Student: How does this minibinder sit on its target, an Enterococcus PTS sugar transporter?

Target sequence: MCSILLVCAGGFSTSMLLQKMQKAADEQGVRVQIEACGTGDVSYFKHYNILLLAPQTAHLEEALKEQYHMPILLIDGLDYGSLAGAAVLKKALEKYSE

Starting design: SEKEELKDLSEEFIDLAVKESGFSESVGEDLLNVMLYFVEKQEEVLRSDAFEIFAEGIYESVAEKIGRPPSEELREVLERIKEALEKIRQ

In silico complex, binder last:
């Protein structure tokens, strides 16, 4: 089971994407754990398999890679804006299985 | 410019959405920051359907929160956003 943490500035916009990702996972019969948080709350979440960054938080990618030893994927702005849950889920699972 | 118009409309849209739904100011700021980031930094988002899909997602979140269709005023600002995007797309 892949555990995914979505990160944005305030945490709300990623919850809209989270809903779409969970729907896609359910439709595909894939077991995932998906949570969302703001950038200030990342330290409260540990032991996640992959961290996904909202595009407006791209500047934090390098610092987060230094702080955490897990895969980090920057979400493409087209996927994020269109709330493309299935596409983001697919990319996350592909990154996790590398 | 069309981008400045889109930024002004995004600000108006979020202000109305927060007032109607009772979303916190921090939720409104998060959503507006995303919209303004797209306008300023990601032209590709503006030239696709992604920006208006994002705005429609906010509109539906308001509807869901209040249990009824959002105000006519919010819908009108959403339509103006779509018109501004059409101008950007040429």
């Amino acid at each position: 089971m892949c555990s995914i943490l979505l990160v944005c500035a305030g945490g709300f916009s990623t919850s809209m994407l989270l809903q779409k990702m969970q729907k896609a996972a359910d439709e595909q019969g894939v077991r995932v754990q998906i949570e969302a948080c703001g950038t200030g709350d990342v330290s409260y979440f540990k032991h996640y398999n992959i961290l996904l960054l909202a595009p407006q938080t791209a500047h934090l990618e390098e610092a987060l890679k230094e702080q955490y030893h897990m895969p980090i994927l920057l979400i493409d702005g087209l996927d994020y804006g269109s709330l493309a849950g299935a596409a983001v889920l697919k990319k996350a699972l592909e990154k996790y299985s590398e | 410019s069309e981008k400045e118009e889109l930024k002004d409309l995004s600000e108006e849209f979020i202000d109305l959405a927060v007032k109607e739904s009772g979303f916190s100011e921090s939720v409104g700021e998060d959503l507006l920051n995303v919209m303004l980031y797209f306008v300023e930094k990601q032209e590709e988002v503006l030239r696709s359907d992604a920006f208006e899909i994002f705005a429609e997602g906010i509109y539906e979140s308001v509807a869901e929160k209040i249990g009824r269709p959002p105000s006519e005023e919010l819908r009108e600002v959403l339509e103006r956003i779509k018109e501004a995007l059409e101008k950007i797309r040429q």

Tutor: Binder D30 hydrogen-bonds to the target loop spanning G10 to S13, while binder F23, V27 and L31 gather around target F12. Binder Y37 meets target P55 and Q56, and binder F38, V45, A50, I53 and F54 cover the target stretch from G77 to L83. Every structure and outcome here is computed, not measured.

Student: The first round is D30→Y + V34→I + F54→W. D30 holds that loop, V34 touches target Y80, and F54 meets target S13, M16, G81 and L83. Is it worth synthesizing for tighter binding?

Tutor: No, predicted binding is far worse. No reliable pose emerges; crowding is plausible, but no single replacement can be blamed.

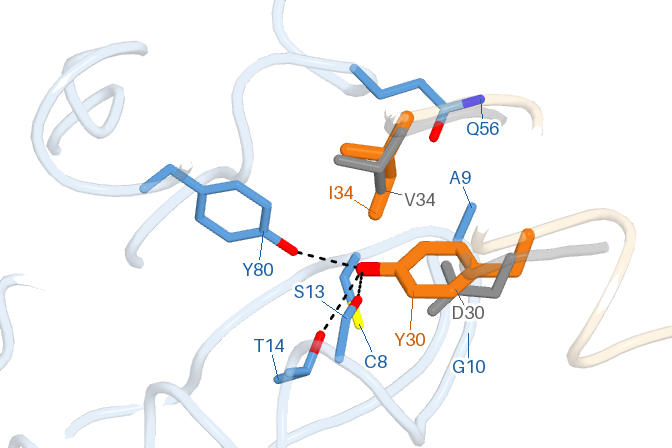
D30→Y + V34→I near target G10, S13 and Y80, with old side chains gray, new ones orange and target residues blue. Only one of the repeated predictions is pictured each time, with dashes for its possible hydrogen bonds; only those that persist from model to model count as bonds in the text.

Student: F38 rests against target G77 and G81. Does F38→T damage binding?

Tutor: It does; predicted binding suffers greatly. T38 makes no lasting contact, and binder A50 loses target L78. Threonine is probably too short to reach the surface these glycines leave open.

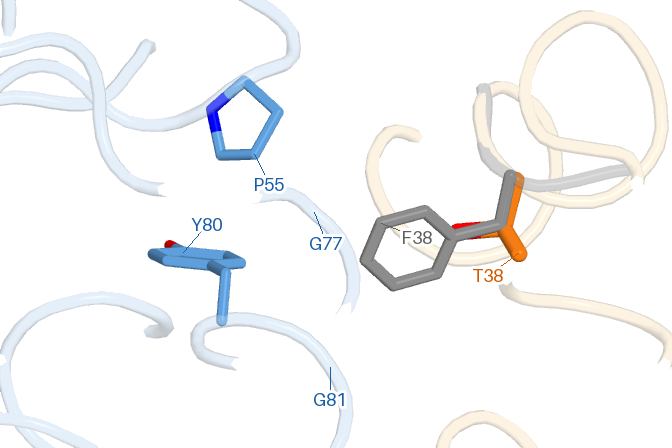
F38→T near target G77, Y80 and G81.

Student: F54 touches target S13, M16, G81 and L83. Does binding rise after F54→H?

Tutor: No, it is predicted to stay flat. H54 keeps target M16 and G81 but loses S13 and L83. An added hydrogen bond to the target's G81 backbone may offset the lost packing.

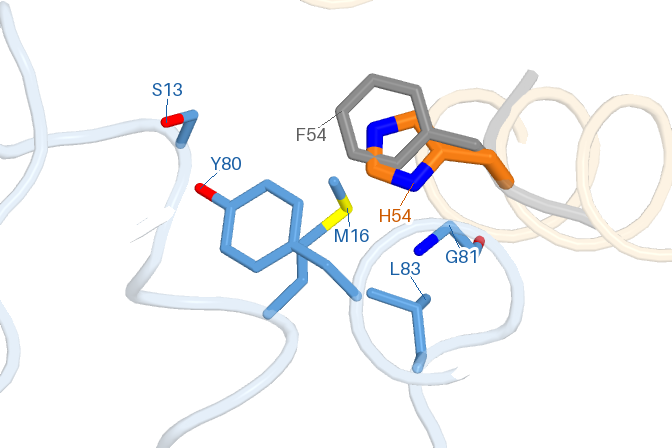
F54→H near target M16, G81 and L83.

Student: Would F23→N + D30→H + F54→Q damage the interface? The originals touch target F12, its loop and the M16 patch, respectively.

Tutor: Yes, modelled binding suffers badly, with no dependable pose. Removing the acid and both phenyl rings may cost hydrogen bonds and packing together.

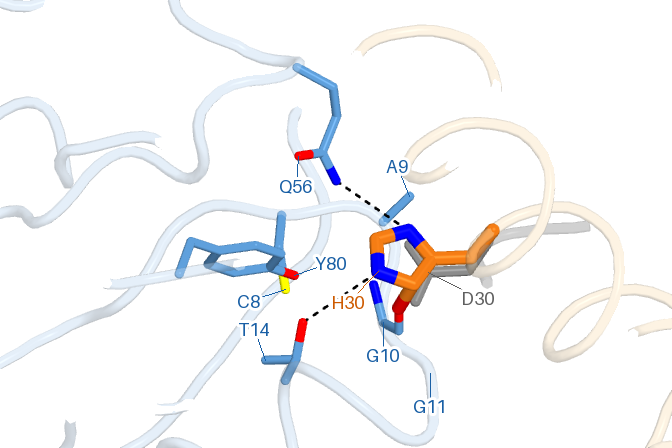
D30→H near target A9, G10 and G11.

Student: V34 touches target Y80, Q42 grazes target P55 and G77, and V45 meets target G77 and L78. Is V34→L + Q42→I + V45→Y worth making?

Tutor: No, it is expected to bind far worse and has no convincing placement. The valine sites may lack room for larger side chains.

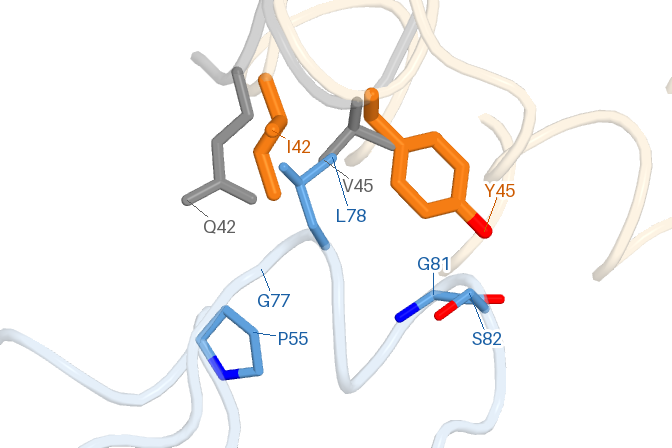
V45→Y + Q42→I near target P55, G77 and L78.

Student: Assess whether D30→G + A50→G + I53→T hurts. D30 holds the target loop, A50 touches target L78, G81 and S82, and I53 touches target S82.

Tutor: It does; predicted binding drops sharply and the pose is uncertain. All three side chains shrink, probably removing useful contact.

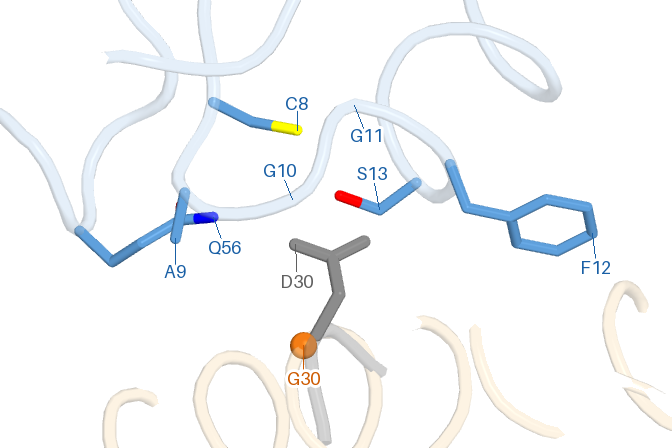
D30→G, overlaid on the earlier pose, near target G10, F12 and S13.

Student: Does binding rise after D30→E + Q42→D + E44→R? D30 holds the loop, Q42 grazes target P55 and G77, and E44 touches target L78 near the like-charged target D76.

Tutor: Yes, predicted binding rises, and this becomes the running best. R44 forms a salt bridge with target D76, E30 hydrogen-bonds to target F12 and S13, and D42 only skims the target. Turning repulsion into attraction plausibly helps, though no replacement is tested alone.

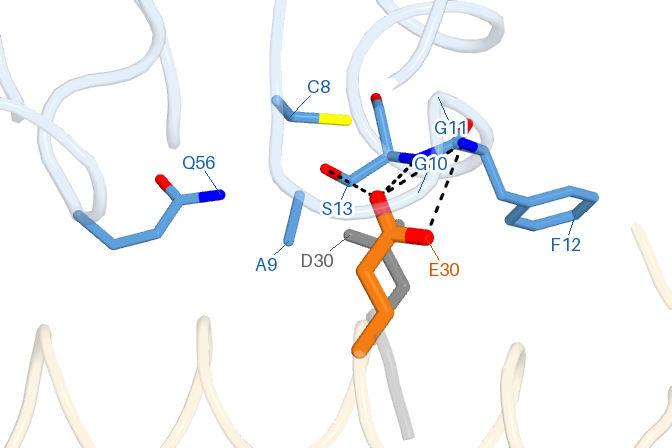
D30→E near target G10, F12 and S13.

Student: Y37 lies against target P55 and Q56. Can you tell me whether Y37→R damages the new running best?

Tutor: Yes, predicted binding suffers heavily, leaving no trustworthy pose. Flexible, charged arginine probably substitutes poorly for a ring against proline.

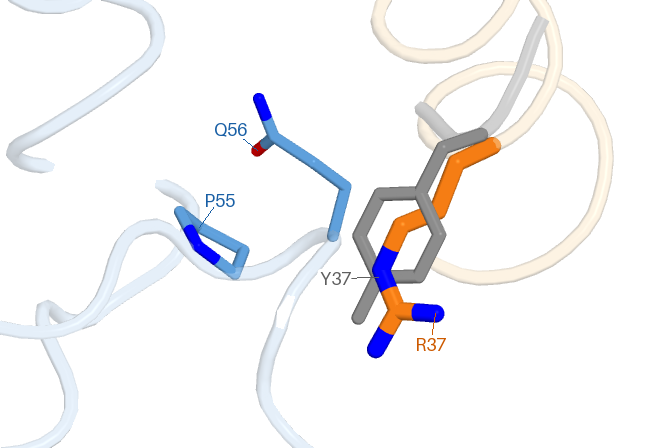
Y37→R near target P55 and Q56.

Student: D42 only brushes target G77 and L78. Is D42→L worth synthesizing?

Tutor: No, it is predicted to bind far worse. L42 hardly reaches the target, while binder V34 loses target Q56 and Y80, and binder F38 loses target G77. The effect may be indirect, through the binder loop's shape.

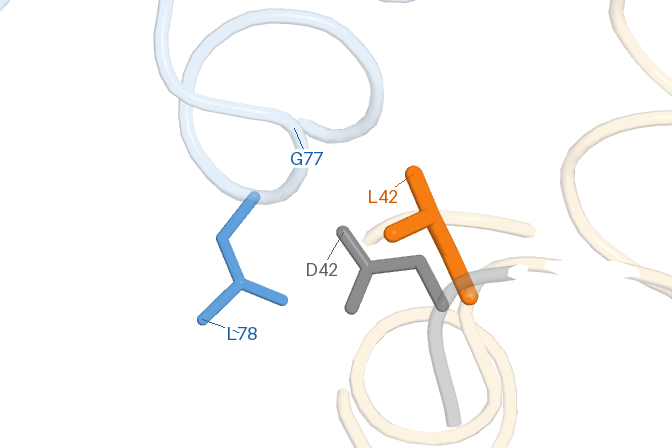
D42→L near target G77 and L78.

Student: Does F23→W + E30→Y + Y37→D damage binding? The originals meet target F12, its loop, and target P55 and Q56.

Tutor: It does, severely, in the prediction, and no pose is credible. Losing the acid at 30 and the ring at 37 could each contribute.

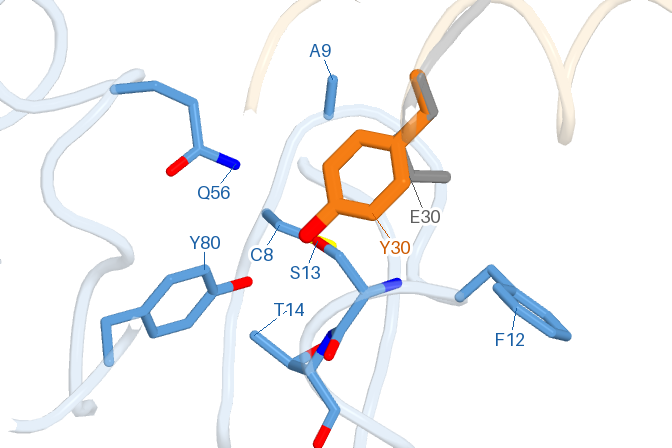
E30→Y, overlaid on the earlier pose, near target A9, F12 and S13.

Student: Binder D8, D15 and P69 have no stable target contacts. Determine whether binding rises after D8→E + D15→R + P69→E.

Tutor: No, computed binding stays level, probably because the new residues also miss the target. They are not kept.

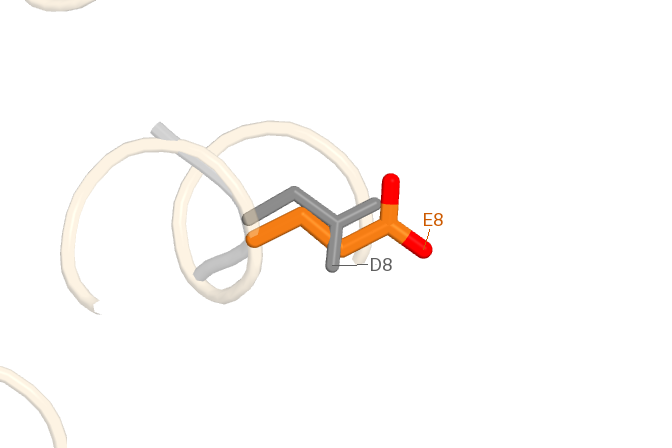
D8→E, with no target residue close enough to draw.

Student: Would L31→H + Y37→S + A50→Y harm the interface? L31 touches target F12 and S13, Y37 target P55 and Q56, and A50 target G81 and S82.

Tutor: Yes, expected binding is far weaker. Without a reliable pose, lost packing and crowding at 50 are only guesses.

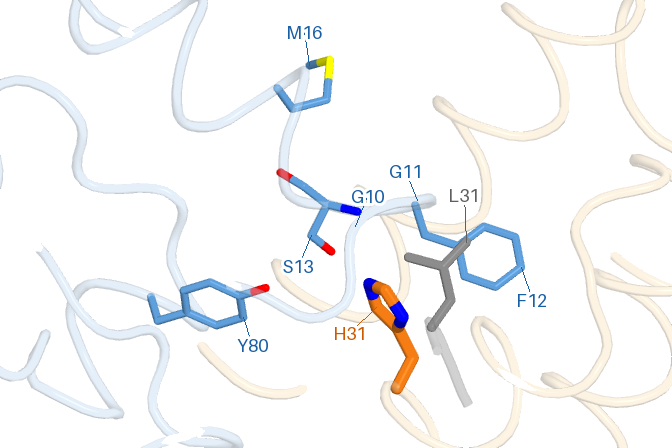
L31→H near target F12, S13 and M16.

Student: Is L31→N + F54→Y + I58→V worth making? L31 touches target F12 and S13, F54 meets target M16, G81 and L83, and I58 grazes target M16.

Tutor: No, modelled binding is far worse. N31 and Y54 hydrogen-bond to target S13 and V58 reaches target F12, but binder E30 loses its bonds to the backbone of both. The new polar groups may displace the acid.

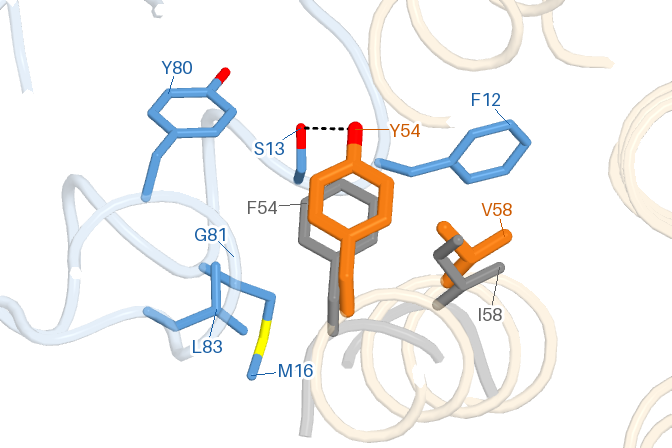
F54→Y + I58→V near target F12, S13 and G81.

Student: Assess whether D42→N is damaging, given that D42 merely skims target G77 and L78.

Tutor: It is; predicted binding falls steeply. N42 grazes target G77, which binder F38 again loses. Asparagine is similar in size, so charge probably matters, although the contacts don't show why.

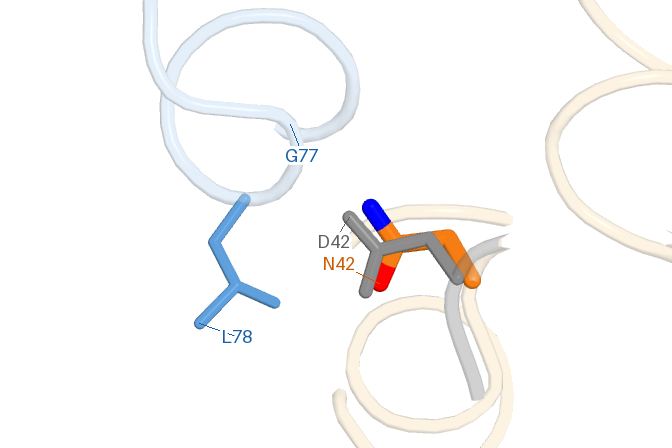
D42→N near target G77 and L78.

Student: E52 has no lasting target contact. Does binding rise after E52→A?

Tutor: No, the prediction is about the same, so E52 stays. A52 likewise makes no lasting contact.

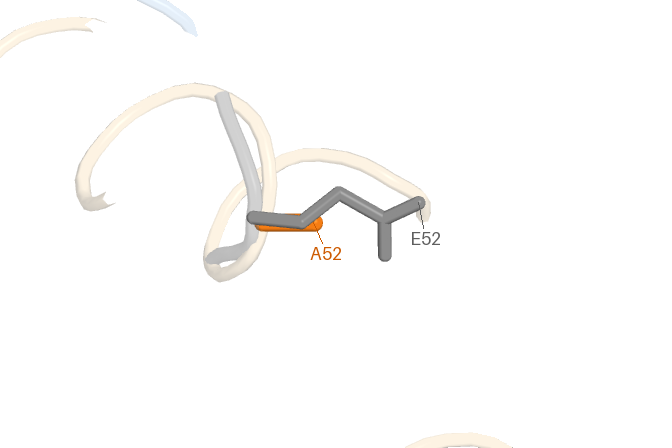
E52→A, with no target residue near enough to show.

Student: S61 just brushes target M16. Would S61→M damage the interface?

Tutor: No, it is predicted to benefit binding, and it joins the running best. M61 packs against target M16, probably because a long nonpolar chain suits that methionine. Binder E30 gains a bond to target A9's backbone but loses one to target S13; binder I53 gains target L83, while binder F23 and L31 lose target F12.

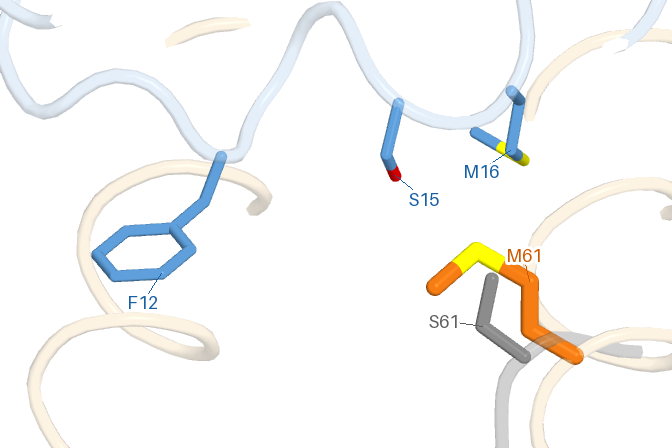
S61→M near target F12, S15 and M16.

Student: Y37 now touches target P55 and Q56 and hydrogen-bonds to that proline's backbone. Is Y37→G worth synthesizing?

Tutor: No, predicted binding is far worse. G37 keeps none of those contacts, and binder F38 loses target Y80, suggesting the ring also steadies its neighbors.

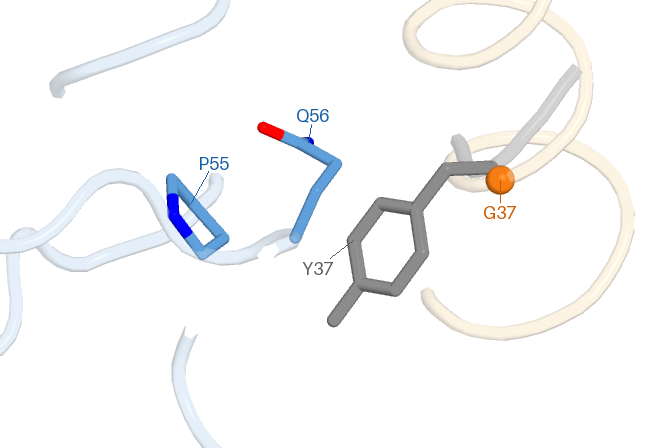
Y37→G near target P55 and Q56.

Student: Does E30→S + L31→I + I53→Y damage binding? E30 bonds to the target backbone from A9 to F12, L31 touches target S13, and I53 meets target S82 and L83.

Tutor: It does; computed binding suffers greatly, with no dependable pose. Serine lacks the acid's charge and reach, though the other replacements may contribute.

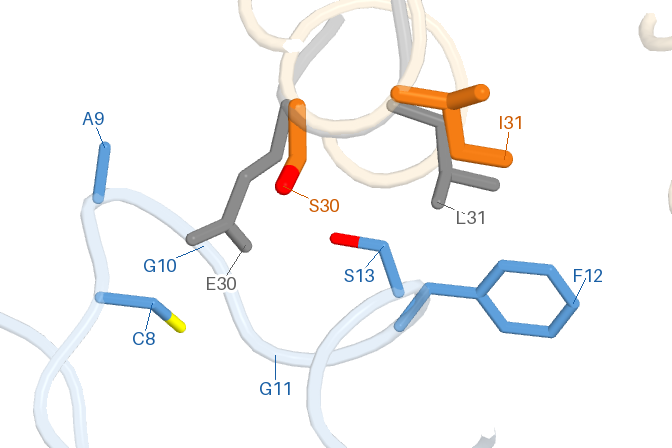
E30→S + L31→I near target A9, G10, F12 and S13.

Student: Which design comes out best overall?

Tutor: The one carrying D30→E + Q42→D + E44→R + S61→M. It is predicted to bind far better than the start, with a confidently modelled interface.

Final design: SEKEELKDLSEEFIDLAVKESGFSESVGEELLNVMLYFVEKDERVLRSDAFEIFAEGIYEMVAEKIGRPPSEELREVLERIKEALEKIRQ

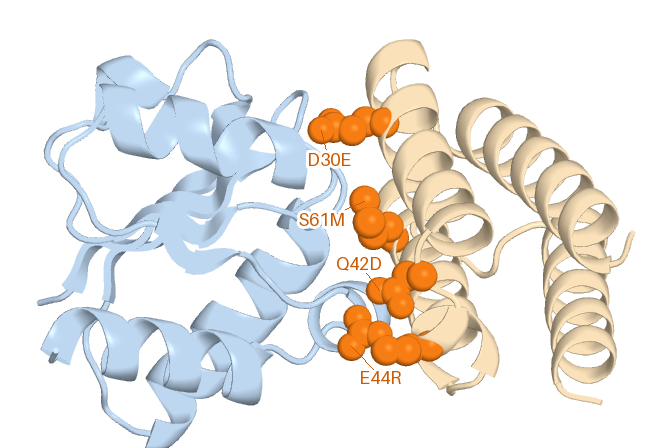
The final complex, with the target pale blue, the binder pale orange and side chains that differ from the start as orange spheres.

Student: What does this target want from a binder?

Tutor: The predictions favor an acid at binder position 30, probably because backbone NH groups in the target's glycine-rich loop suit a carboxylate, though that position never changes alone. They favor aromatic rings at 37, against target P55 and Q56, and at 38, over target G77 and G81. They also favor methionine at 61 beside target M16, aspartate at 42 and, less certainly, a positive charge at 44 facing target D76.

Nonpolar binder residues at 27, 31, 34, 45, 50, 53 and 58 complete the modelled interface, and 54 accepts phenylalanine or histidine. The predictions argue against removing the rings at 37 or 38, neutralizing 42, or combining replacements that disturb the acid's hold on the target loop.